An arginine stands at the end of a loop, just ahead of a short helix, on the surface of a DUF4279 domain-containing protein from Amycolatopsis. Together with the neighbouring β-strands, this loop and helix formed the site for a 117-residue nanobody, which was altered one substitution at a time. All structures and outcomes described here are computed predictions, plausible but untested by experiment.

Target sequence: MGEIDYRTQGSWAKVSLRVPLGALSLEQVERIVGRPTDLDGRGRPSDHWWIVDFYGKEGESLERQLDLLAEMICTYREGLIEVGRQADGINVFIGWEPRRGQDSVGFDANLISSLAEIGGRIILDIMTDDCDHDCESIS

Starting nanobody sequence: QVQLVESGGGLVQAGDSLRLSCAASGRTYRLVDMGWFRQAPGKERERVASIDTFGGYTDYADSVKGRFTISRDNAKRTLYLQMNTLKPEDTAVYYCAADDFWDRNYWGQGTQVTVSS

A model of the two together, with the target as the first chain:
Amino acid sequence: MGEIDYRTQGSWAKVSLRVPLGALSLEQVERIVGRPTDLDGRGRPSDHWWIVDFYGKEGESLERQLDLLAEMICTYREGLIEVGRQADGINVFIGWEPRRGQDSVGFDANLISSLAEIGGRIILDIMTDDCDHDCESIS
Amino acid sequence: QVQLVESGGGLVQAGDSLRLSCAASGRTYRLVDMGWFRQAPGKERERVASIDTFGGYTDYADSVKGRFTISRDNAKRTLYLQMNTLKPEDTAVYYCAADDFWDRNYWGQGTQVTVSS
Repeated sequence: MGEIDYRTQGSWAKVSLRVPLGALSLEQVERIVGRPTDLDGRGRPSDHWWIVDFYGKEGESLERQLDLLAEMICTYREGLIEVGRQADGINVFIGWEPRRGQDSVGFDANLISSLAEIGGRIILDIMTDDCDHDCESIS
Repeated sequence: QVQLVESGGGLVQAGDSLRLSCAASGRTYRLVDMGWFRQAPGKERERVASIDTFGGYTDYADSVKGRFTISRDNAKRTLYLQMNTLKPEDTAVYYCAADDFWDRNYWGQGTQVTVSS
């Protein structure tokens, strides 16, 4: 048995592209973009989004998910530009649990340019495992 | 596994306020969207309020707008529902719910809120 580094149980992430419903209905976003939502949130807390999920069936790496995001924006460019002008925003949600100690993520120029074109923004929600509880002070 | 535990329910009179809390426990899973749902006897469960992972986007059922406020404290992994100007029609079991990064859906056991006239 090799020694397991409990500080680095692995890195994982989930990337999704989300449009909040309200200014546009689900049907309107689907029609304008030309693509159905990946998650029908009915009966769940997520019932106010049109969502594209990049995690995939096998749990793609963060880098692969960002590549898939760029490909999706390219595929649906005209519709996403139009939704970006009409909706209350386009958001790329990245939930990321990095490896302990050091980890990194890169955003290449193609992705940055694509997001700027559709008026999208990245929201990076980083989960760190600093302490279990009752950490009023570090001893 | 994430466990959601509601607290703060009880019996109050119309016009009173209550604050519900929902503590999430469990390791490694990030909760994304969270919400409060309620179910009165003989009725279907309905969404009361929802909030995104960042607290910037909230949505409310029409019946509670202006009276209820949802909030969350991600550092404490706690969801709140401030319920003001309670009415007998608000009587229900209130459930905390959350979706995690794996699209798994979690529900608390519920807390009873009873509003007497």

Residues are numbered sequentially along each chain, without an antibody numbering scheme. In the starting model, the binder's CDR3 and framework residue Phe37 met the target's loop and helix around that arginine, Arg44. CDR3 also reached the target's strands, as did CDR1 and CDR2.

## Step 1: Arg30 to serine

The substitution R30S, in CDR1, was predicted to be highly damaging. The binder's Arg30 had packed against the target's Asp125 and Met127, forming a salt bridge with the former and a hydrogen bond to the backbone of Ile126. With serine, the complex could not be modelled reliably. Serine is short and uncharged, so the loss of both reach and charge was the likely cause, and Arg30 was retained.

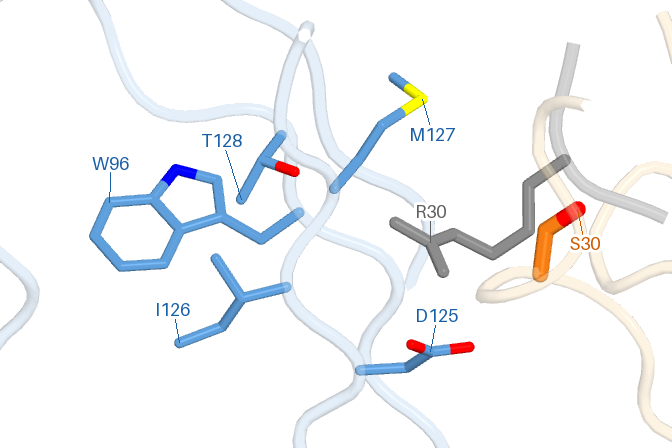
The R30S site beside the target's Asp125, Ile126 and Met127, with the old side chain in gray, the new one in orange and target residues in blue. Each close-up shows one of several predicted models, with close polar atoms joined by dashes; the text goes by what most predictions agree on, which may be fewer bonds.

## Step 2: Asp33 to isoleucine

With D33I, also in CDR1, the design ranked higher. The binder's Asp33 had formed a salt bridge with the target's Arg18 and hydrogen bonds with Ser46 and Trp49. Isoleucine gave these up but still packed against Pro45, Ser46 and Trp49. A hydrophobic side chain may suit the proline and indole rings better than a carboxylate, which is costly to strip of water.

The pose also shifted, so the gain may not have been purely local. The binder's Phe101 reached the target's Asp125, its Arg47 traded a salt bridge with Asp47 for packing on His48, and its Arg30 and Tyr57 lost their contacts with Met127 and the Leu21 backbone, respectively. This variant became the best design so far.

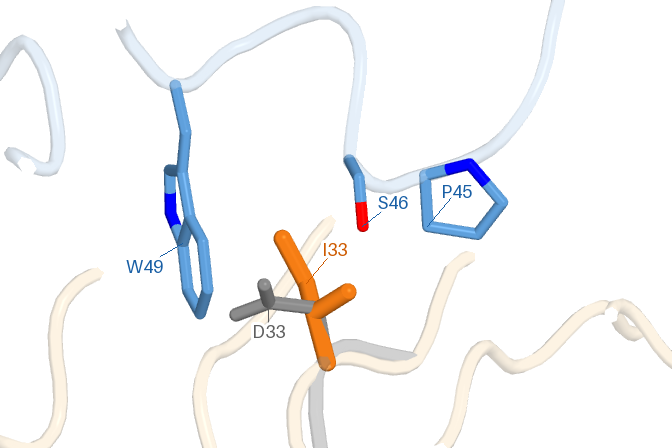
D33I with the target's Pro45, Ser46 and Trp49, the old binder superimposed on the new pose.

## Step 3: Asp99 to phenylalanine

D99F, in CDR3, ranked far worse than the best design so far. The binder's Asp99 lay against the target's Arg44 and Pro45, pairing with the arginine's charge and hydrogen bonding to both the backbone and the side chain of Ser46. Phenylalanine can make none of these polar interactions and needs much more room, which probably explains why no dependable pose emerged.

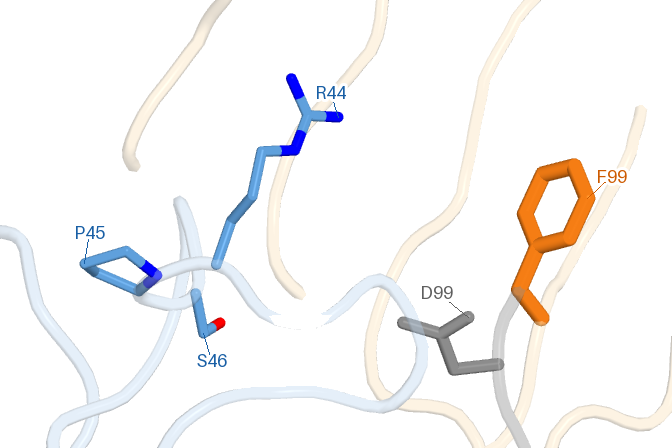
D99F next to the target's Arg44, Pro45 and Ser46.

## Step 4: Trp102 to leucine

Predicted affinity decreased with W102L, further along CDR3. Leucine packed against the target's Trp12, as the binder's tryptophan had, but the neighbouring Phe101 lost its contact with the target's Asp125. A broad indole ring may cover Trp12 and support the loop better than a smaller aliphatic group. Trp102 was kept.

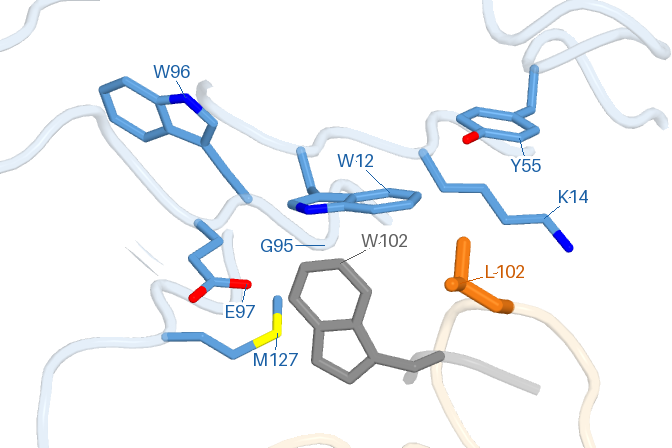
W102L among the target's Trp12, Lys14, Tyr55 and nearby residues.

## Step 5: Asp52 to tyrosine

The CDR2 substitution D52Y was predicted to be harmful. The binder's Asp52 had touched only the target's Trp49. Tyrosine kept that contact, added packing on Asn91 and Phe93, and hydrogen bonded to Asn91, while the binder's Arg27 gained a salt bridge with the target's Asp129. These added contacts did not explain the poorer result, and the aspartate stayed.

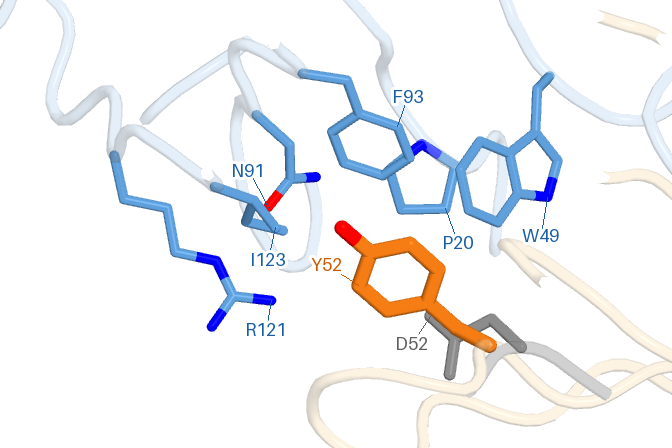
D52Y near the target's Trp49, Asn91 and Phe93.

## Step 6: Asp99 to histidine

D99H ranked much lower than the best design so far. Histidine can form hydrogen bonds, unlike phenylalanine, yet it too left the model without a credible binding mode. Its ring is bulkier than a carboxylate and lacks the negative charge, so it presumably could not reproduce the aspartate's fit against the target's Arg44 and Ser46.

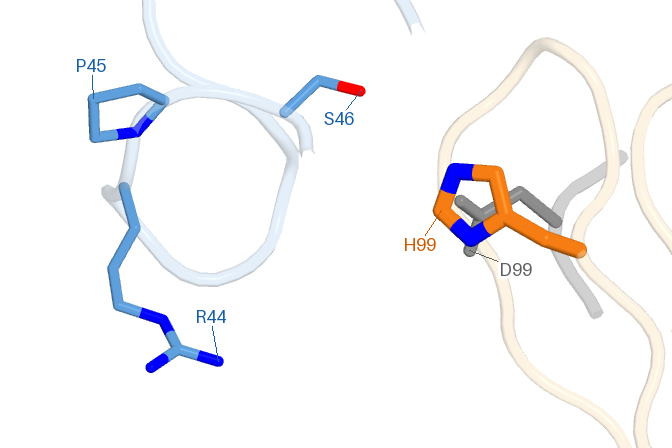
D99H beside the target's Arg44, Pro45 and Ser46.

## Step 7: Asn105 to aspartate

N105D, in CDR3, was predicted to be tolerated, with the ranking essentially unchanged. Aspartate packed against the target's Arg44 as asparagine had, but formed no salt bridge with it. The binder's Asp99 lost its own bridge to Arg44 while gaining packing on Ser46, and its Phe101 exchanged contact with the target's Asp125 for Lys14. Extra negative charge near the arginine thus brought no net benefit, and the substitution was not carried forward.

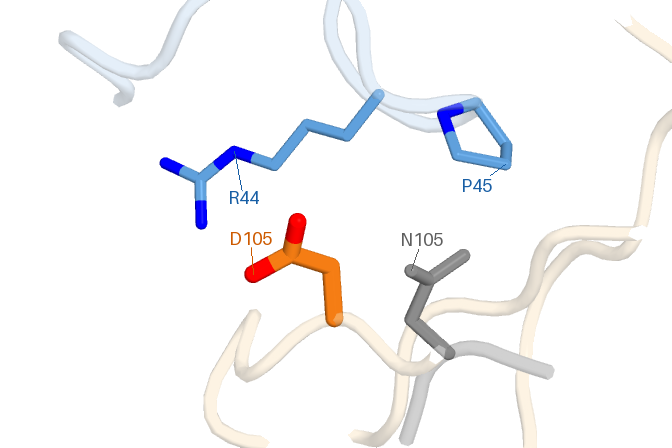
N105D with the target's Arg44 and Pro45.

## Step 8: Val32 to methionine

The design ranked about the same with V32M, in CDR1. The binder's Val32 had rested on the target's Phe93, and methionine kept this contact while extending to Arg18. There appeared to be room for a longer, flexible hydrophobic chain, but little reward for supplying one, so valine remained.

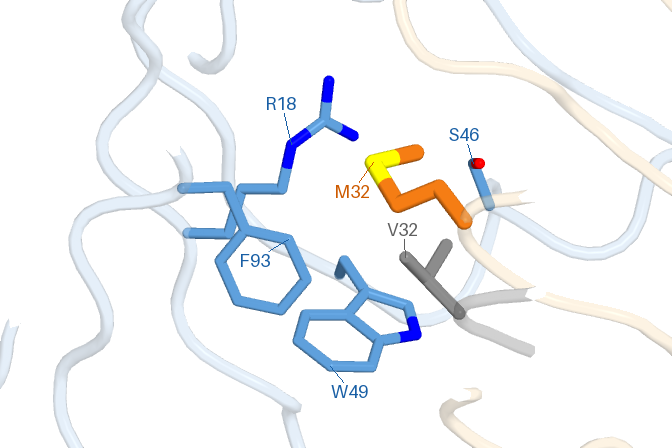
V32M near the target's Arg18, Ser46, Trp49 and Phe93.

## Step 9: Asp99 to arginine

D99R was predicted to be severely harmful. It replaced the carboxylate that paired with the target's Arg44 and accepted hydrogen bonds from Ser46 with a long, positively charged donor. No trustworthy complex was obtained. Charge repulsion probably added to the loss of the aspartate's interactions.

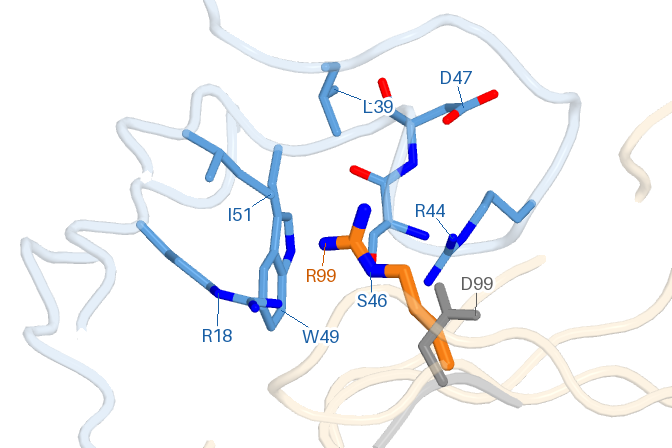
The D99R variant superimposed on the earlier design's pose, with the target's Arg44, Ser46, Asp47 and surrounding residues.

## Step 10: Ala97 to aspartate

Predicted affinity decreased sharply with A97D, at the base of CDR3. The methyl group of the binder's Ala97 had packed on the target's Pro45, and with aspartate the nanobody could not be placed with any certainty. A larger, charged group probably fitted poorly against the nonpolar proline ring. Alanine was retained.

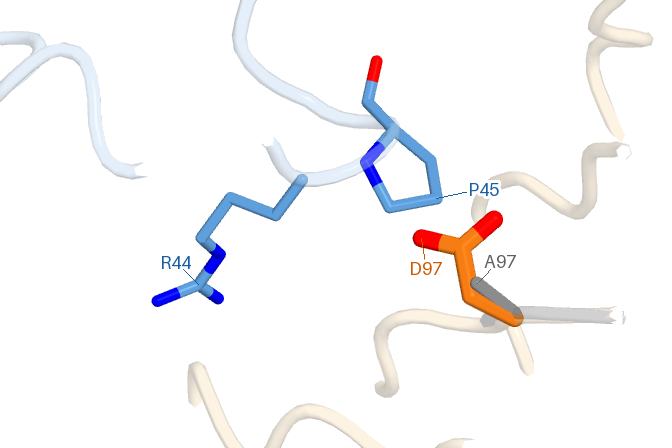
The A97D variant overlaid on the earlier design's pose, beside the target's Arg44 and Pro45.

## Step 11: Asp99 to asparagine

D99N also ranked far lower than the best design so far. Asparagine is nearly the same size as aspartate, yet it gave no reliable pose, so bulk alone could not account for the results at this position. All four replacements removed the carboxylate, which suggested that this group was the requirement. Because the salt bridge to the target's Arg44 had vanished at little cost in step 7, charged hydrogen bonds to Ser46 may have been especially important. Asp99 stayed in place.

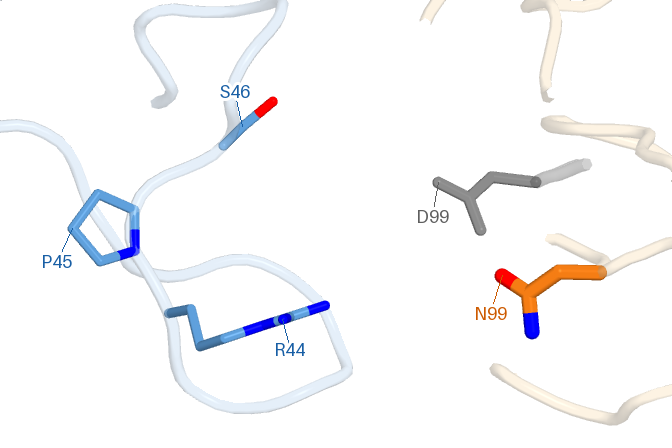
D99N alongside the target's Arg44, Pro45 and Ser46.

## Step 12: Tyr57 to asparagine

Y57N, in CDR2, was predicted to be advantageous. The binder's Tyr57 had packed on the target's Pro20 and Asp88, whereas asparagine touched Pro20 and Trp49. The binder's Ser50 and Asp59 also came to pack on the target's Trp49, with Ser50 adding a hydrogen bond, although the binder's Asp103 lost a salt bridge with the target's Arg18. Removing the large ring may have let CDR2 settle closer around the tryptophan. The design carrying D33I/Y57N became the best design so far.

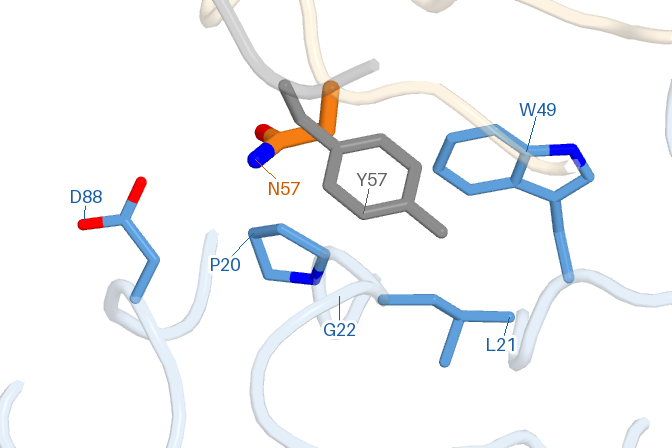
Y57N with the target's Pro20, Trp49 and Asp88.

## Step 13: Phe101 to tyrosine

Predicted affinity increased with F101Y, in CDR3. The binder's Phe101 had lain against the target's Phe93, Ile94, Gly95 and Asp125. Tyrosine stayed on Gly95 and Asp125 but exchanged the other contacts for Trp12, Lys14 and Met127. It hydrogen bonded to Asp125 and, through its backbone, to Lys14. The added hydroxyl plausibly gave the ring a polar anchor while preserving its flat packing surface.

The pose moved as well. The binder's Val32 gained contact with the target's Arg18 and Trp49, and its Ile33 with His48. Meanwhile, the binder's Arg30 and Arg47 lost packing on Asp125 and His48, respectively, and its Ser50 lost the hydrogen bond to Trp49. F101Y was carried forward.

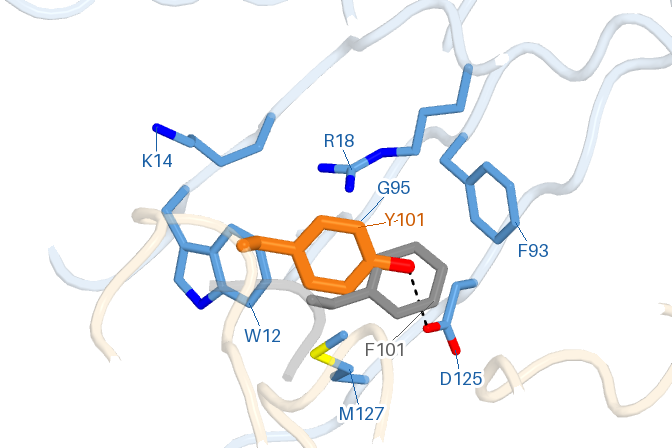
F101Y among the target's Trp12, Lys14, Gly95, Asp125 and Met127.

## Step 14: Asn105 to arginine

N105R was predicted to be very damaging. The binder's Asn105 had packed against the target's Arg44, and the variant yielded no convincing pose. Since aspartate had been harmless here, the likely difficulty was a long, positive side chain crowding another arginine. Asparagine was kept.

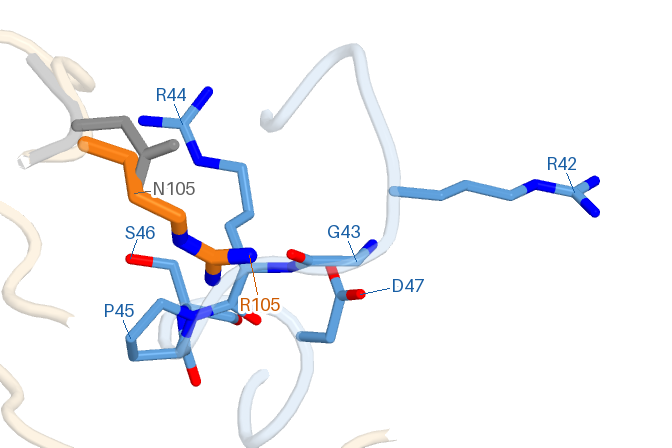
The N105R variant superimposed on the earlier design's pose, near the target's Arg42, Arg44 and Pro45.

## Step 15: Ala97 to tryptophan

A97W ranked far worse than the best design so far. As with aspartate, replacing the alanine that touched the target's Pro45 left the binding mode unresolved. A charged and an aromatic residue had fared similarly, which pointed to limited space against the proline as the shared problem. Ala97 was again retained.

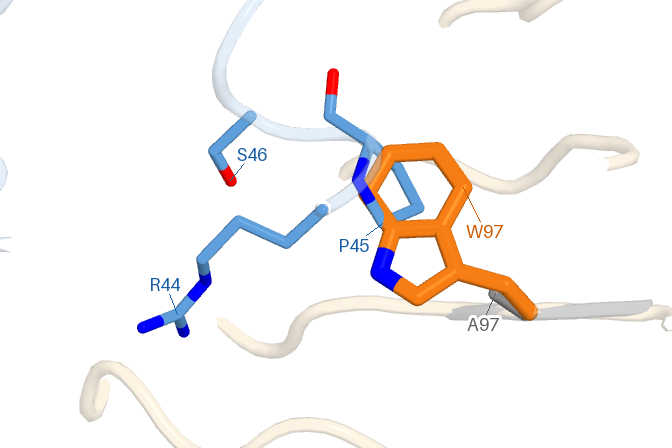
The A97W variant overlaid on the earlier design's pose, with the target's Arg44, Pro45 and Ser46.

## Step 16: Val32 to tryptophan

With V32W the design ranked lower. Tryptophan kept valine's contacts with the target's Arg18, Trp49 and Phe93 and added Ser46 and Ile51, but the pose shifted. The binder's Ile33 and Asp59 lost the target's His48, and its Asp52 lost Phe93, while its Arg47 gained contact with His48 and its Arg30 with Met127. The rigid indole probably displaced neighbouring contacts where flexible methionine had been accommodated. Valine was kept.

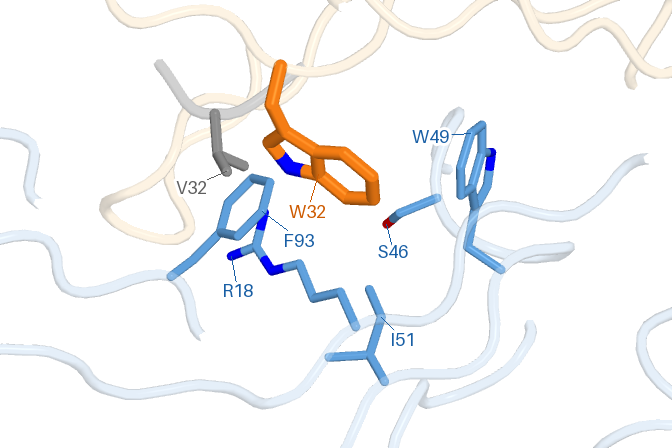
V32W against the target's Arg18, Ser46, Trp49, Ile51 and Phe93.

## The resulting design and the preferences of the site

The best design overall carried D33I/Y57N/F101Y. It ranked far higher than the starting nanobody, and its interface was predicted with moderate confidence.

Final nanobody sequence: QVQLVESGGGLVQAGDSLRLSCAASGRTYRLVIMGWFRQAPGKERERVASIDTFGGNTDYADSVKGRFTISRDNAKRTLYLQMNTLKPEDTAVYYCAADDYWDRNYWGQGTQVTVSS

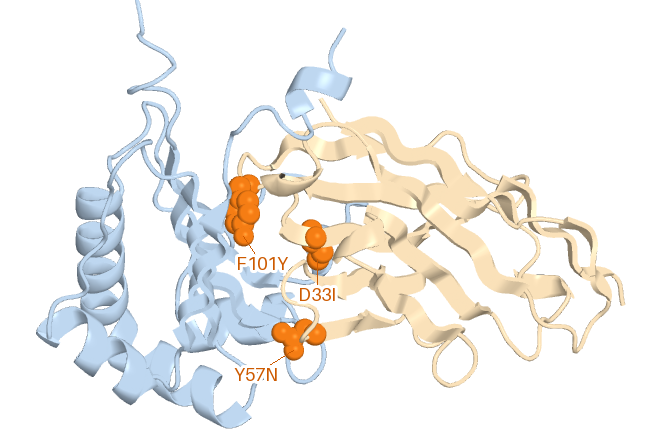
The whole final complex, with the target in pale blue, the binder in pale orange and side chains that differ from the start as orange spheres.

At the target's Arg44, Pro45 and Ser46, the predictions favored a close fit: aspartate at binder position 99, a tiny side chain at 97, and asparagine or aspartate at 105. Around the target's Trp49, they favored hydrophobic isoleucine at binder position 33, valine or methionine at 32, and compact residues at 52 and 57, although Asn57 made no direct contact in the final model.

On the target's strands, the predictions favored tyrosine at binder position 101, hydrogen bonded to Asp125, and tryptophan at 102, against Trp12. Arginine was strongly preferred to serine at binder position 30, though its salt-bridge partner on the target changed from Asp125 at the start to Glu97 in the final model.

The changes to avoid, according to the predictions, were removing the carboxylate at binder position 99, enlarging 97, placing arginine at 105, and shortening 30 or 102. Large aromatic residues at 32 and 52 were also disfavored, even though they touched more of the target.